The target is a DNA alkylation repair enzyme from Christiangramia.

Target sequence: MSKNDKSEIKIELDSVFKTDQKYRRMLQDTVDKYGWNSPQIEDLWKRQSKLDSINLIKVLKIIKKINTYPGDSIVGYPTRKAAFFVLQHAPDSIQDQYLPMIIKASKNGQLDEDLAAMYHDRYLMHRGLPQIYGSQFLIKTKKDSITGKEEKVFELYKIKDTSKVDSLRRMVGLIPLKEYKRINNIQEKK

Starting binder sequence: MKKYSKEETIKLATKFLRELLKDEDKIQVAIKLIENDIDKFDKEFTEEEIKELAEEAVFQLGFSI

Backbone model:
């Protein structure tokens, strides 16, 4: 692959990552200001969803052209992560289709191991199977029994082997599960 | 384009994190994630790349839904 081809791919993927994150990075401020069930949050996700669709077309075209994950050897760090984020935000069936490519890219040092671990867990969740690394959670709406207010609750998705999960997380560079749950306010299922 | 040393990268990334996050506890966790990433690489980063490091650290904290 020519130096110019790699440069063009890097430029496009840097642009794609910016638009992938454009409205996502506004989420916390918008929630703080307007609440989870606000028209402003709904509008934010509507705008981001349009960008996600556009980005997916661009990433799939690149993957088809080069017949591999556009990883570190092609675009370097941190750009190697861009295609991953777009695929992670794709419809479930497309995400699942690309799992073998993501796993291979990680094993070959082309993609970060923590990201590949999160992608693998999401694949397992889509199939109703227990996750390996504890990276995935369910979003539930919970109604306060006294006030009647509805709020979003993040509930940890079932884990295959809770006794091994932290050693597995350490191996792939994920923070300890307890810390992850604490900073994201992720609840345990009973 | 200007390149930043590892120490300068952490300082600038922290500035970007404070623009993205209000929770100091989350900021400190994100700083550690960036420090670990920087330590893995023998390269200097541009300002735009440092902004991307900060944004990715926020993503890894669980805001990717």
């Amino acid at each position: 692959m020519s130096k110019n081809d790699k440069s063009e791919i890097k430029i496009e993927l840097d642009s794609v990552f910016k638009t992938d994150q454009k409205y996502r990075r506004m989420l916390q401020d918008t929630v703080d200001k307007y609440g989870w069930n606000s028209p402003q949050i709904e509008d934010l996700w509507k705008r981001q969803s349009k960008l996600d669709s556009i980005n997916l077309i661009k990433v799939l075209k690149i993957i088809k052209k080069i017949n591999t994950y556009p990883g570190d050897s092609i675009v370097g760090y941190p750009t190697r992560k861009a295609a991953f984020f777009v695929l992670q935000h794709a419809p479930d069936s497309i995400q699942d289709q690309y799992l073998p490519m993501i796993i291979k890219a990680s094993k070959n040092g082309q993609l970060d191991e923590d990201l590949a671990a999160m992608y693998h867990d999401r694949y397992l969740m889509h199939r109703g199977l227990p996750q390996i690394y504890g990276s995935q959670f369910l979003i539930k709406t919970k109604k306060d029994s006294i006030t009647g207010k509805e709020e979003k609750v993040f509930e940890l998705y079932k884990i295959k082997d809770t006794s091994k999960v932290d050693s597995l997380r350490r191996m792939v560079g994920l923070i300890p599960l307890k810390e992850y749950k604490r900073i994201n306010n992720i609840q345990e299922k009973k | 384009m200007k390149k930043y040393s590892k120490e300068e990268t952490i300082k600038l990334a922290t500035k970007f994190l404070r623009e993205l996050l209000k929770d100091e506890d989350k900021i400190q966790v994100a700083i550690k994630l960036i420090e670990n990433d920087i330590d893995k690489f023998d390269k200097e980063f541009t300002e735009e790349e440092i902004k991307e490091l900060a944004e990715e650290a926020v993503f890894q904290l669980g805001f990717s839904i």

Every structure and binding outcome here is a computed prediction, not a measurement.

Round 1. Evaluate the effect on affinity of arginine in place of the binder's Leu53, in helix 3. The starting design has no reliable pose, so the leucine's contacts are unknown.

Prediction: Affinity decreases, and the edit is dropped. The pose stays uncertain, leaving no contacts to explain why.

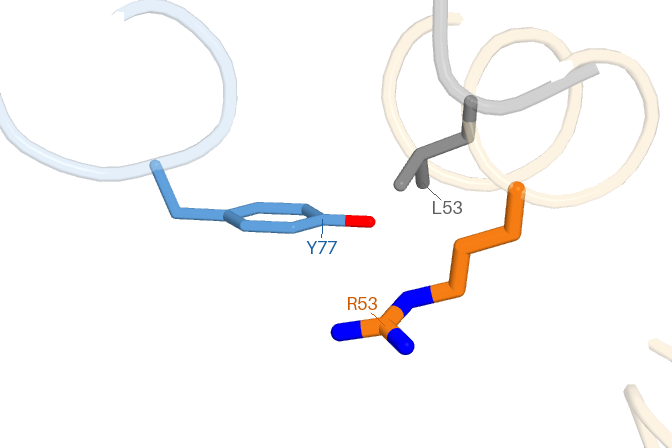
Arginine in place of Leu53 near the target's Tyr77, with the old side chain gray, the new one orange and target residues blue. Throughout, dashed lines are the polar contacts of just the one model drawn; the text goes by what most predictions agree on, which may be fewer bonds.

Round 2. With lysine in place of Glu48, another helix 3 residue without known contacts, does the binder hold the target more or less avidly?

Prediction: Less avidly, it seems, so the starting design remains the running best. The charge reversal yields no dependable pose to interpret.

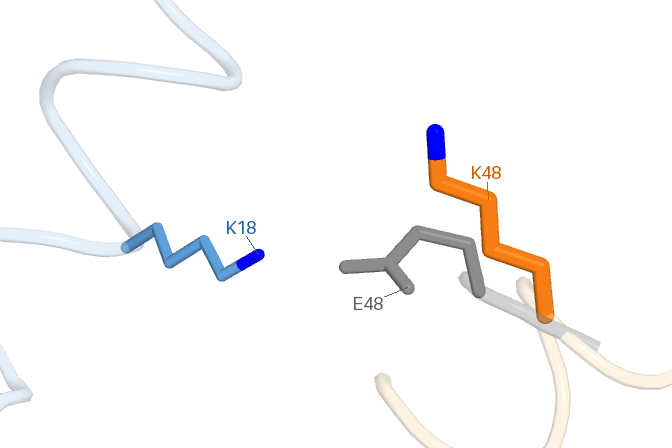
Lysine in place of Glu48, beside the target's Lys18.

Round 3. What consequence does tyrosine in place of Lys51 have for binding? This helix 3 lysine also has no established partners.

Prediction: Binding becomes stronger, and this is the new running best. A credible pose emerges, with Tyr51 against the target's Gln21 and Arg25. The ring probably offers a broad packing surface while removing a positive charge near that arginine.

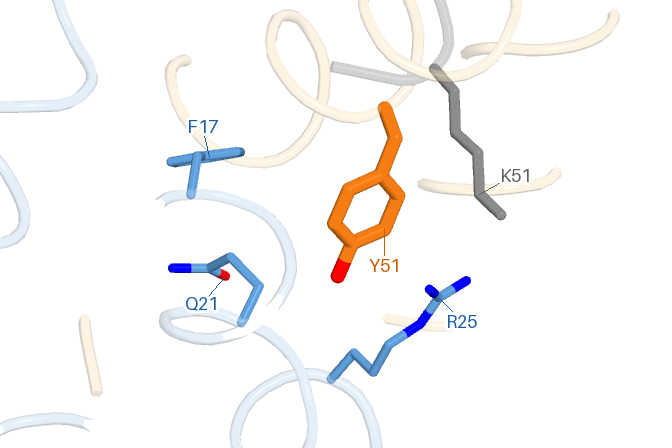
Tyrosine in place of Lys51, with the target's Phe17, Gln21 and Arg25.

Round 4. Will the target be bound less tightly with arginine in place of Lys26, which grazes the target's Ile183 from helix 2?

Prediction: Yes, less tightly, and lysine stays. The pose becomes uncertain again, which so marginal a contact does not explain.

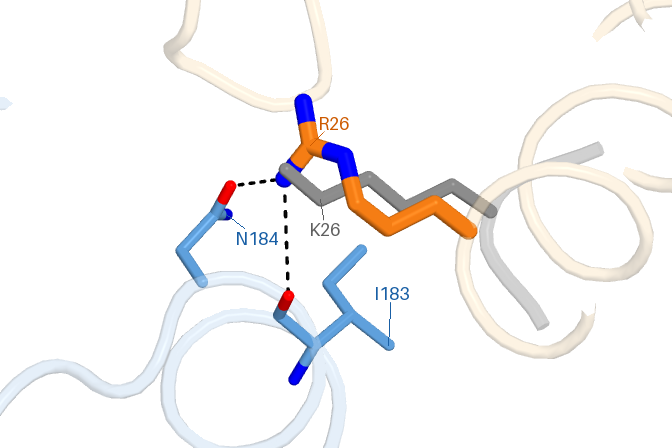
Arginine in place of Lys26, with the target's Ile183 and Asn184.

Round 5. Evaluate the effect of arginine in place of Glu49, a helix 3 residue that forms a salt bridge with the target's Lys10 and rests on Pro78.

Prediction: Affinity decreases sharply, and the edit is discarded. No reliable pose remains. Attraction to Lys10 has probably turned into repulsion.

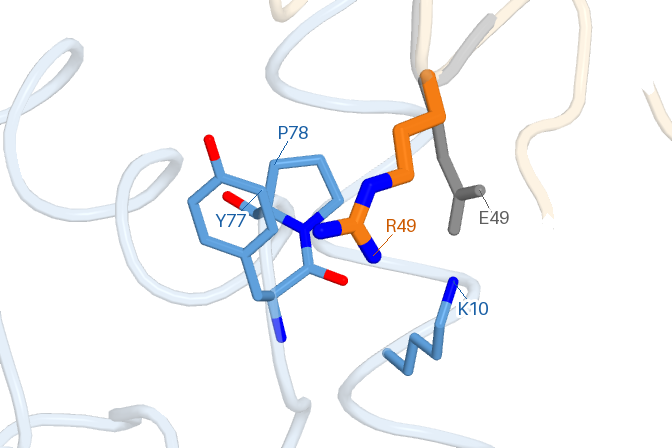
Arginine in place of Glu49, overlaid on the earlier design's pose, with the target's Lys10, Tyr77 and Pro78.

Round 6. With aspartate in place of Glu19, which only brushes the target's Arg25 from helix 1, is binding more or less avid?

Prediction: Apparently neither, so glutamate stays. The shorter Asp19 makes no lasting contact, while the binder's Glu48 gains a salt bridge to the target's Lys18. There was probably little to lose at position 19.

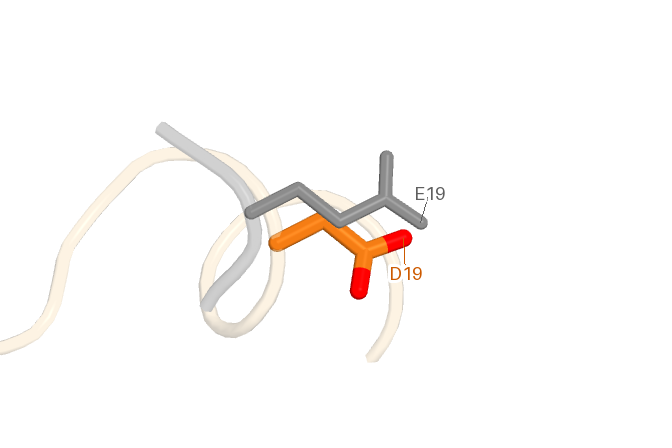
Aspartate in place of Glu19, with no target residue near enough to draw.

Round 7. What consequence does methionine in place of Glu52 have? This helix 3 glutamate lies against the target's Phe17 and Pro78, close to the like-charged Asp14.

Prediction: Binding becomes much stronger, giving a new running best. Met52 keeps Phe17 and Pro78 and also reaches the target's Thr79 and Lys81. A flexible, nonpolar chain likely suits this greasy patch and ends the repulsion from Asp14. Elsewhere, the binder's Phe16 settles on Arg25, Val29 meets Ile175 and Tyr51 hydrogen-bonds to Gln21. Glu49 loses its bridge to Lys10, which is apparently dispensable.

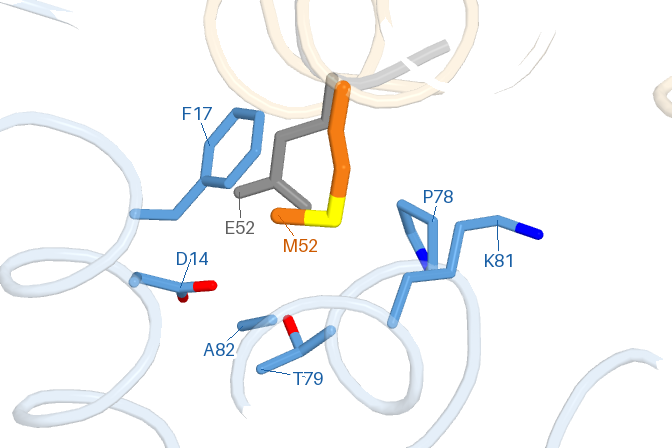
Methionine in place of Glu52, among the target's Asp14, Phe17, Pro78, Thr79 and Lys81.

Round 8. Will the target be bound less tightly with arginine in place of Asn36, a helix 2 residue with no persistent contact?

Prediction: No, about equally tightly, and the edit is not kept. Arg36 pairs with the target's Asp114 and hydrogen-bonds to the Gly173 backbone, but the binder's Gln60 loses its backbone bonds to Gly173 and Ile175. Gains and losses may cancel.

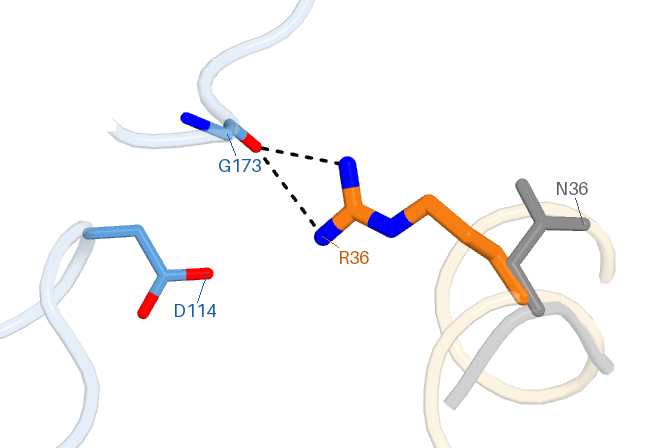
Arginine in place of Asn36, with the target's Asp114 and Gly173.

Round 9. Evaluate the joint effect of isoleucine in place of Val29, histidine in place of Phe41, aspartate in place of Glu48 and valine in place of Glu55. On the target, Val29 touches Ile175, the loop residue Phe41 meets Tyr77, Glu48 skims Lys18, and Glu55 lies on Phe17, Gln21 and Phe85.

Prediction: Affinity increases, and all four edits enter the running best. Ile29 extends to the target's Glu179 and Ile183, Asp48 forms a salt bridge with Lys18, and His41 and Val55 keep their predecessors' partners. Fuller packing, the charge pair and a nonpolar residue against the phenylalanines could each help, but none can be credited alone.

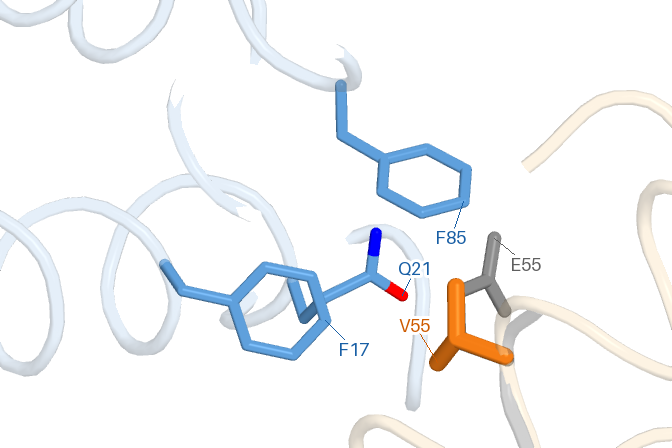
Valine in place of Glu55, with the target's Phe17, Gln21 and Phe85.

Round 10. With isoleucine in place of Leu61, is binding more or less avid? This helix 3 leucine contacts the target's Ile175 and Ile183, and its backbone hydrogen-bonds to Asn184.

Prediction: Apparently neither; leucine is retained. Ile61 gives up Ile175 but keeps Ile183 and the backbone bond, which seems to suffice.

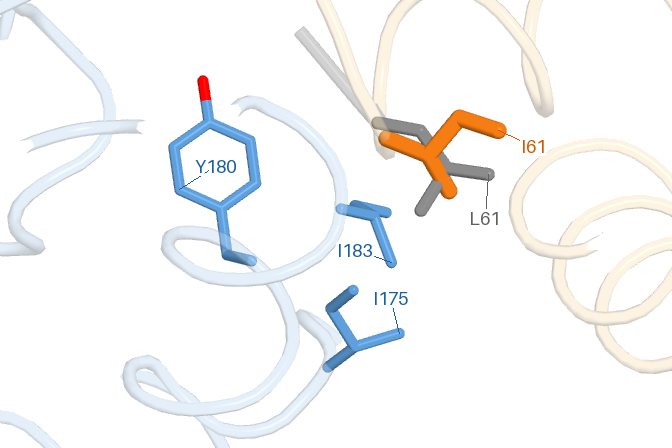
Isoleucine in place of Leu61, with the target's Ile175, Tyr180 and Ile183.

Round 11. What consequence does asparagine in place of Gln60 have? From helix 3, the glutamine hydrogen-bonds to the target's Asp114 and Gly173 backbone and leans on Met118 and Leu174.

Prediction: Essentially none, and the running best stands. Asn60 loses the packing but preserves both hydrogen bonds, suggesting that the amide matters more than chain length.

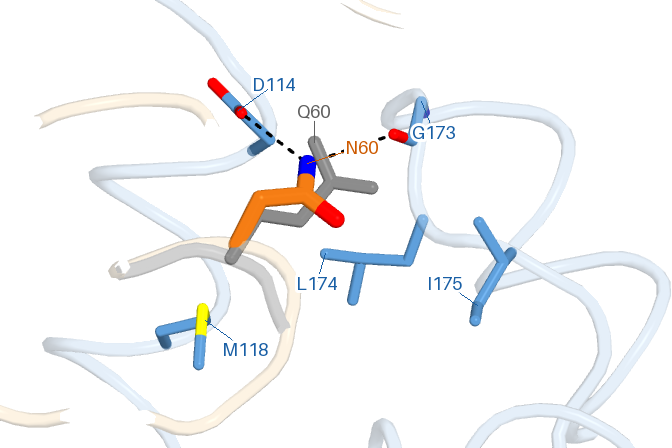
Asparagine in place of Gln60, with the target's Asp114, Met118, Gly173 and Leu174.

Round 12. Will binding be less tight with isoleucine in place of Val55, serine in place of Glu56, methionine in place of Phe59 and asparagine in place of Gln60? Val55 and Gln60 sit as described. Glu56 touches the target's Leu115 and pairs with Lys81, near the acidic Asp112 and Asp114. Phe59 nestles among Phe84, Phe85, Gln88, Leu115 and Met118.

Prediction: No, about equally tight, and none is adopted. Ile55 keeps valine's partners, Asn60 keeps the hydrogen bonds, and Met59 loses only Leu115. Ser56 hydrogen-bonds to Lys81, perhaps offsetting the lost salt bridge by escaping the aspartates' repulsion.

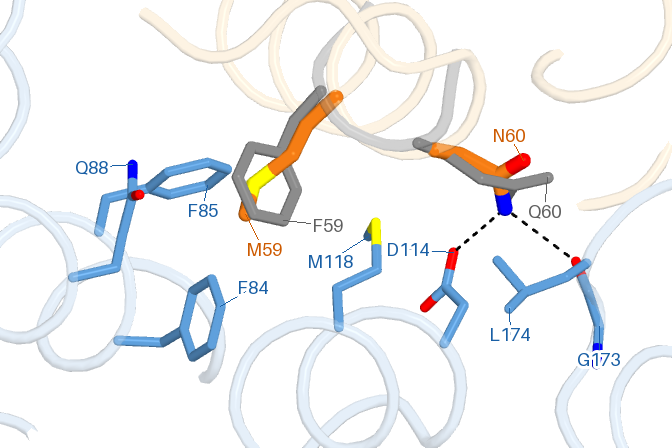
Methionine in place of Phe59 and asparagine in place of Gln60, with the target's Phe84, Phe85, Gln88, Asp114, Met118 and Gly173.

Round 13. Evaluate the effect of arginine in place of Lys26 in the present running best, where the lysine rests on the target's Ile183 and hydrogen-bonds to Asn184.

Prediction: There is no discernible effect on affinity, and lysine stays. Arg26 still lies on Ile183 and now bonds to its backbone. The contrast with round 4 suggests that a better-anchored binder can absorb this edit.

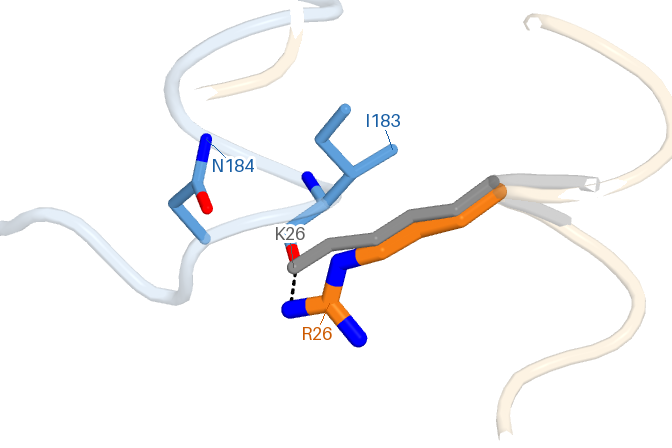
Arginine in place of Lys26, beside the target's Ile183 and Asn184.

Round 14. With glutamine in place of Met52, aspartate in place of Val55, valine in place of Leu61 and arginine in place of Ile65, is binding more or less avid? Met52 and Val55 share the target's Phe17, Leu61 touches Ile175 and Ile183, and the terminal Ile65 hydrogen-bonds through its backbone to Gln21 and His89.

Prediction: Less avid, it seems, and the set is dropped. Gln52 loses the target's Thr79 and Lys81, Asp55 loses Phe85, and Val61 loses both isoleucines. New contacts include a salt bridge from Asp55 to Arg25 and Arg65 lying against Arg24. Reduced nonpolar packing plausibly outweighs these, though no single edit can be blamed.

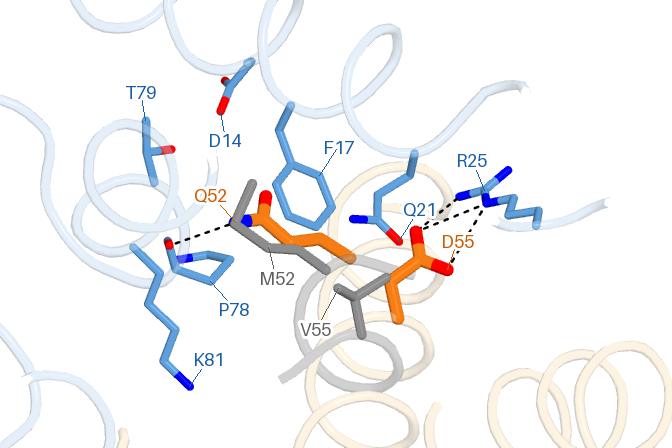
Glutamine in place of Met52 and aspartate in place of Val55, with the target's Phe17, Gln21, Arg25 and Pro78.

Round 15. What consequence follows from tyrosine in place of Asp23, tryptophan in place of Val55, and histidine in place of both Phe59 and Ile65? The loop residue Asp23 scarcely reaches the target's Ile183, Val55 and Phe59 share Phe85, and Ile65 binds through its backbone.

Prediction: Binding is about unchanged, so the running best stands. Trp55 adds the target's Arg24, and His59 keeps phenylalanine's partners, suggesting that both sites accommodate rings. Tyr23 has no stable partner and His65 only grazes the target's Trp36. The binder's Lys22 loses its salt bridge to Asp32, so opposing effects may be hidden.

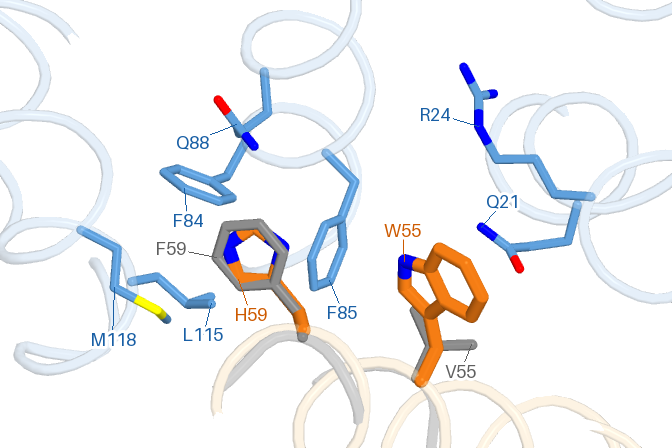
Histidine in place of Phe59 and tryptophan in place of Val55, with the target's Gln21, Arg24, Phe84, Phe85 and Met118.

Round 16. Will the current running best bind less tightly with arginine in place of Asn36, which still lacks a regular partner?

Prediction: No, about equally tightly, and asparagine remains. Arg36 touches the target's Gly173 and bonds to its backbone, this time without the Asp114 bridge. Such a peripheral contact probably adds little.

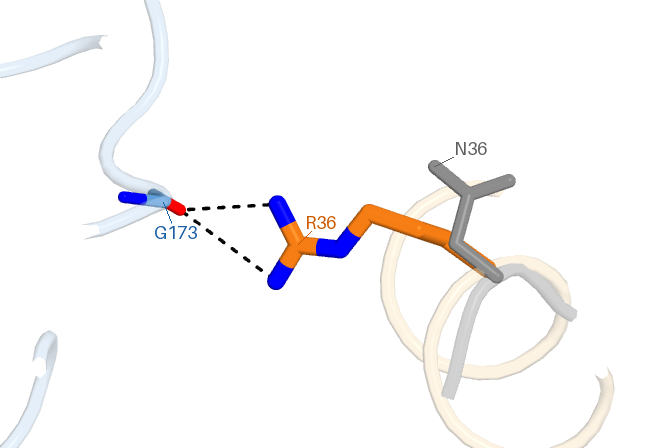
Arginine in place of Asn36, next to the target's Gly173.

Round 17. Evaluate the effect of leucine in place of Ile65, whose backbone bonds to the target's Gln21 and His89.

Prediction: Affinity shows no discernible change, and isoleucine stays. Leu65 rests on the target's Arg24, with backbone bonds to Gln88 and His89. Reliance on the backbone may make the side chain unimportant.

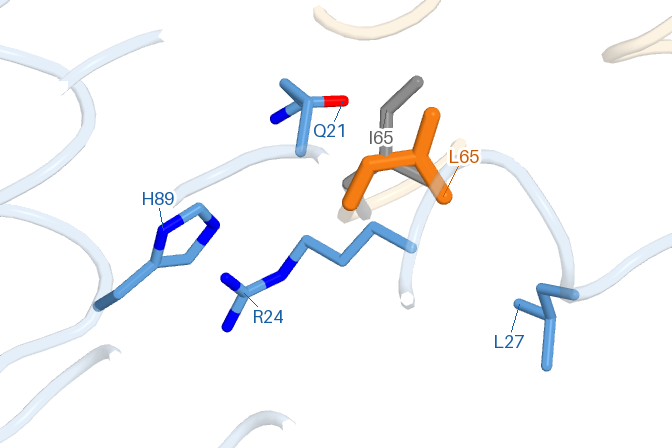
Leucine in place of Ile65, with the target's Gln21, Arg24, Leu27 and His89.

Round 18. With glutamine in place of Lys43, a loop residue hydrogen-bonded to the backbone of the target's Tyr77, is binding more or less avid?

Prediction: Apparently neither, and the edit is not kept. Gln43 makes the same bond, so the charge seems unnecessary.

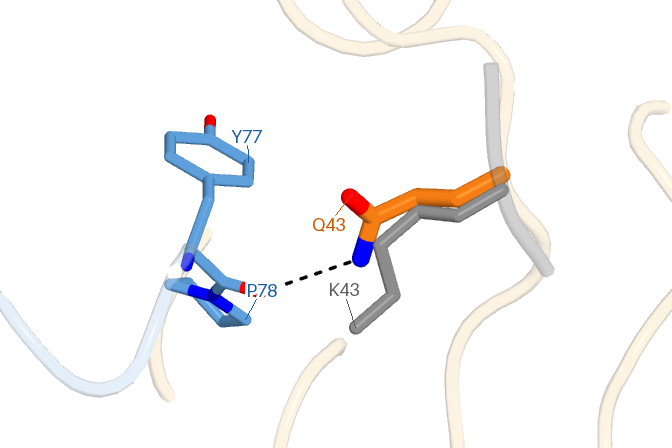
Glutamine in place of Lys43, with the target's Tyr77 and Pro78.

The best design overall comes from round 9 and carries Ile29, His41, Asp48, Tyr51, Met52 and Val55. It has a well-defined modelled interface and is predicted to bind far better than the start.

Final binder sequence: MKKYSKEETIKLATKFLRELLKDEDKIQIAIKLIENDIDKHDKEFTEDEIYMLAVEAVFQLGFSI

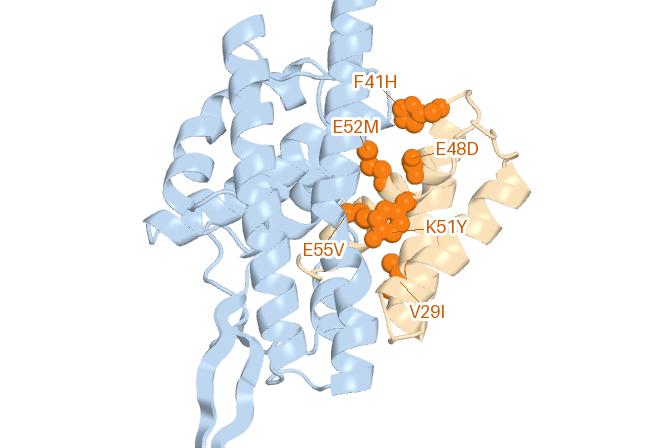
The final complex, with the target pale blue, the binder pale orange and side chains that differ from the start as orange spheres.

For this target, the predictions favor an interface carried by the binder's helix 3. The clearest preferences are tyrosine at 51, against the target's Phe17, Gln21 and Arg25, and methionine at 52, between Phe17 and Pro78. Nonpolar residues of varied size suit 55, a ring or methionine suits 59 beside the target's Phe84 and Phe85, and an amide at 60 serves Asp114 and Gly173. Aliphatic chains at 29 and 61 cover the target's Ile175 and Ile183, and an acid at 48 complements Lys18, although the evidence for 29, 48, 55 and 59 comes largely from grouped edits.

The predictions argue against glutamate at 52, lysine at 51 and, judging from the early, less settled designs, positive charges at 48, 49 and 53. They also disfavor trading nonpolar packing at 52, 55 and 61 together for polar or smaller side chains. The edits tried at 19, 36, 43 and 65 offer no expected gain.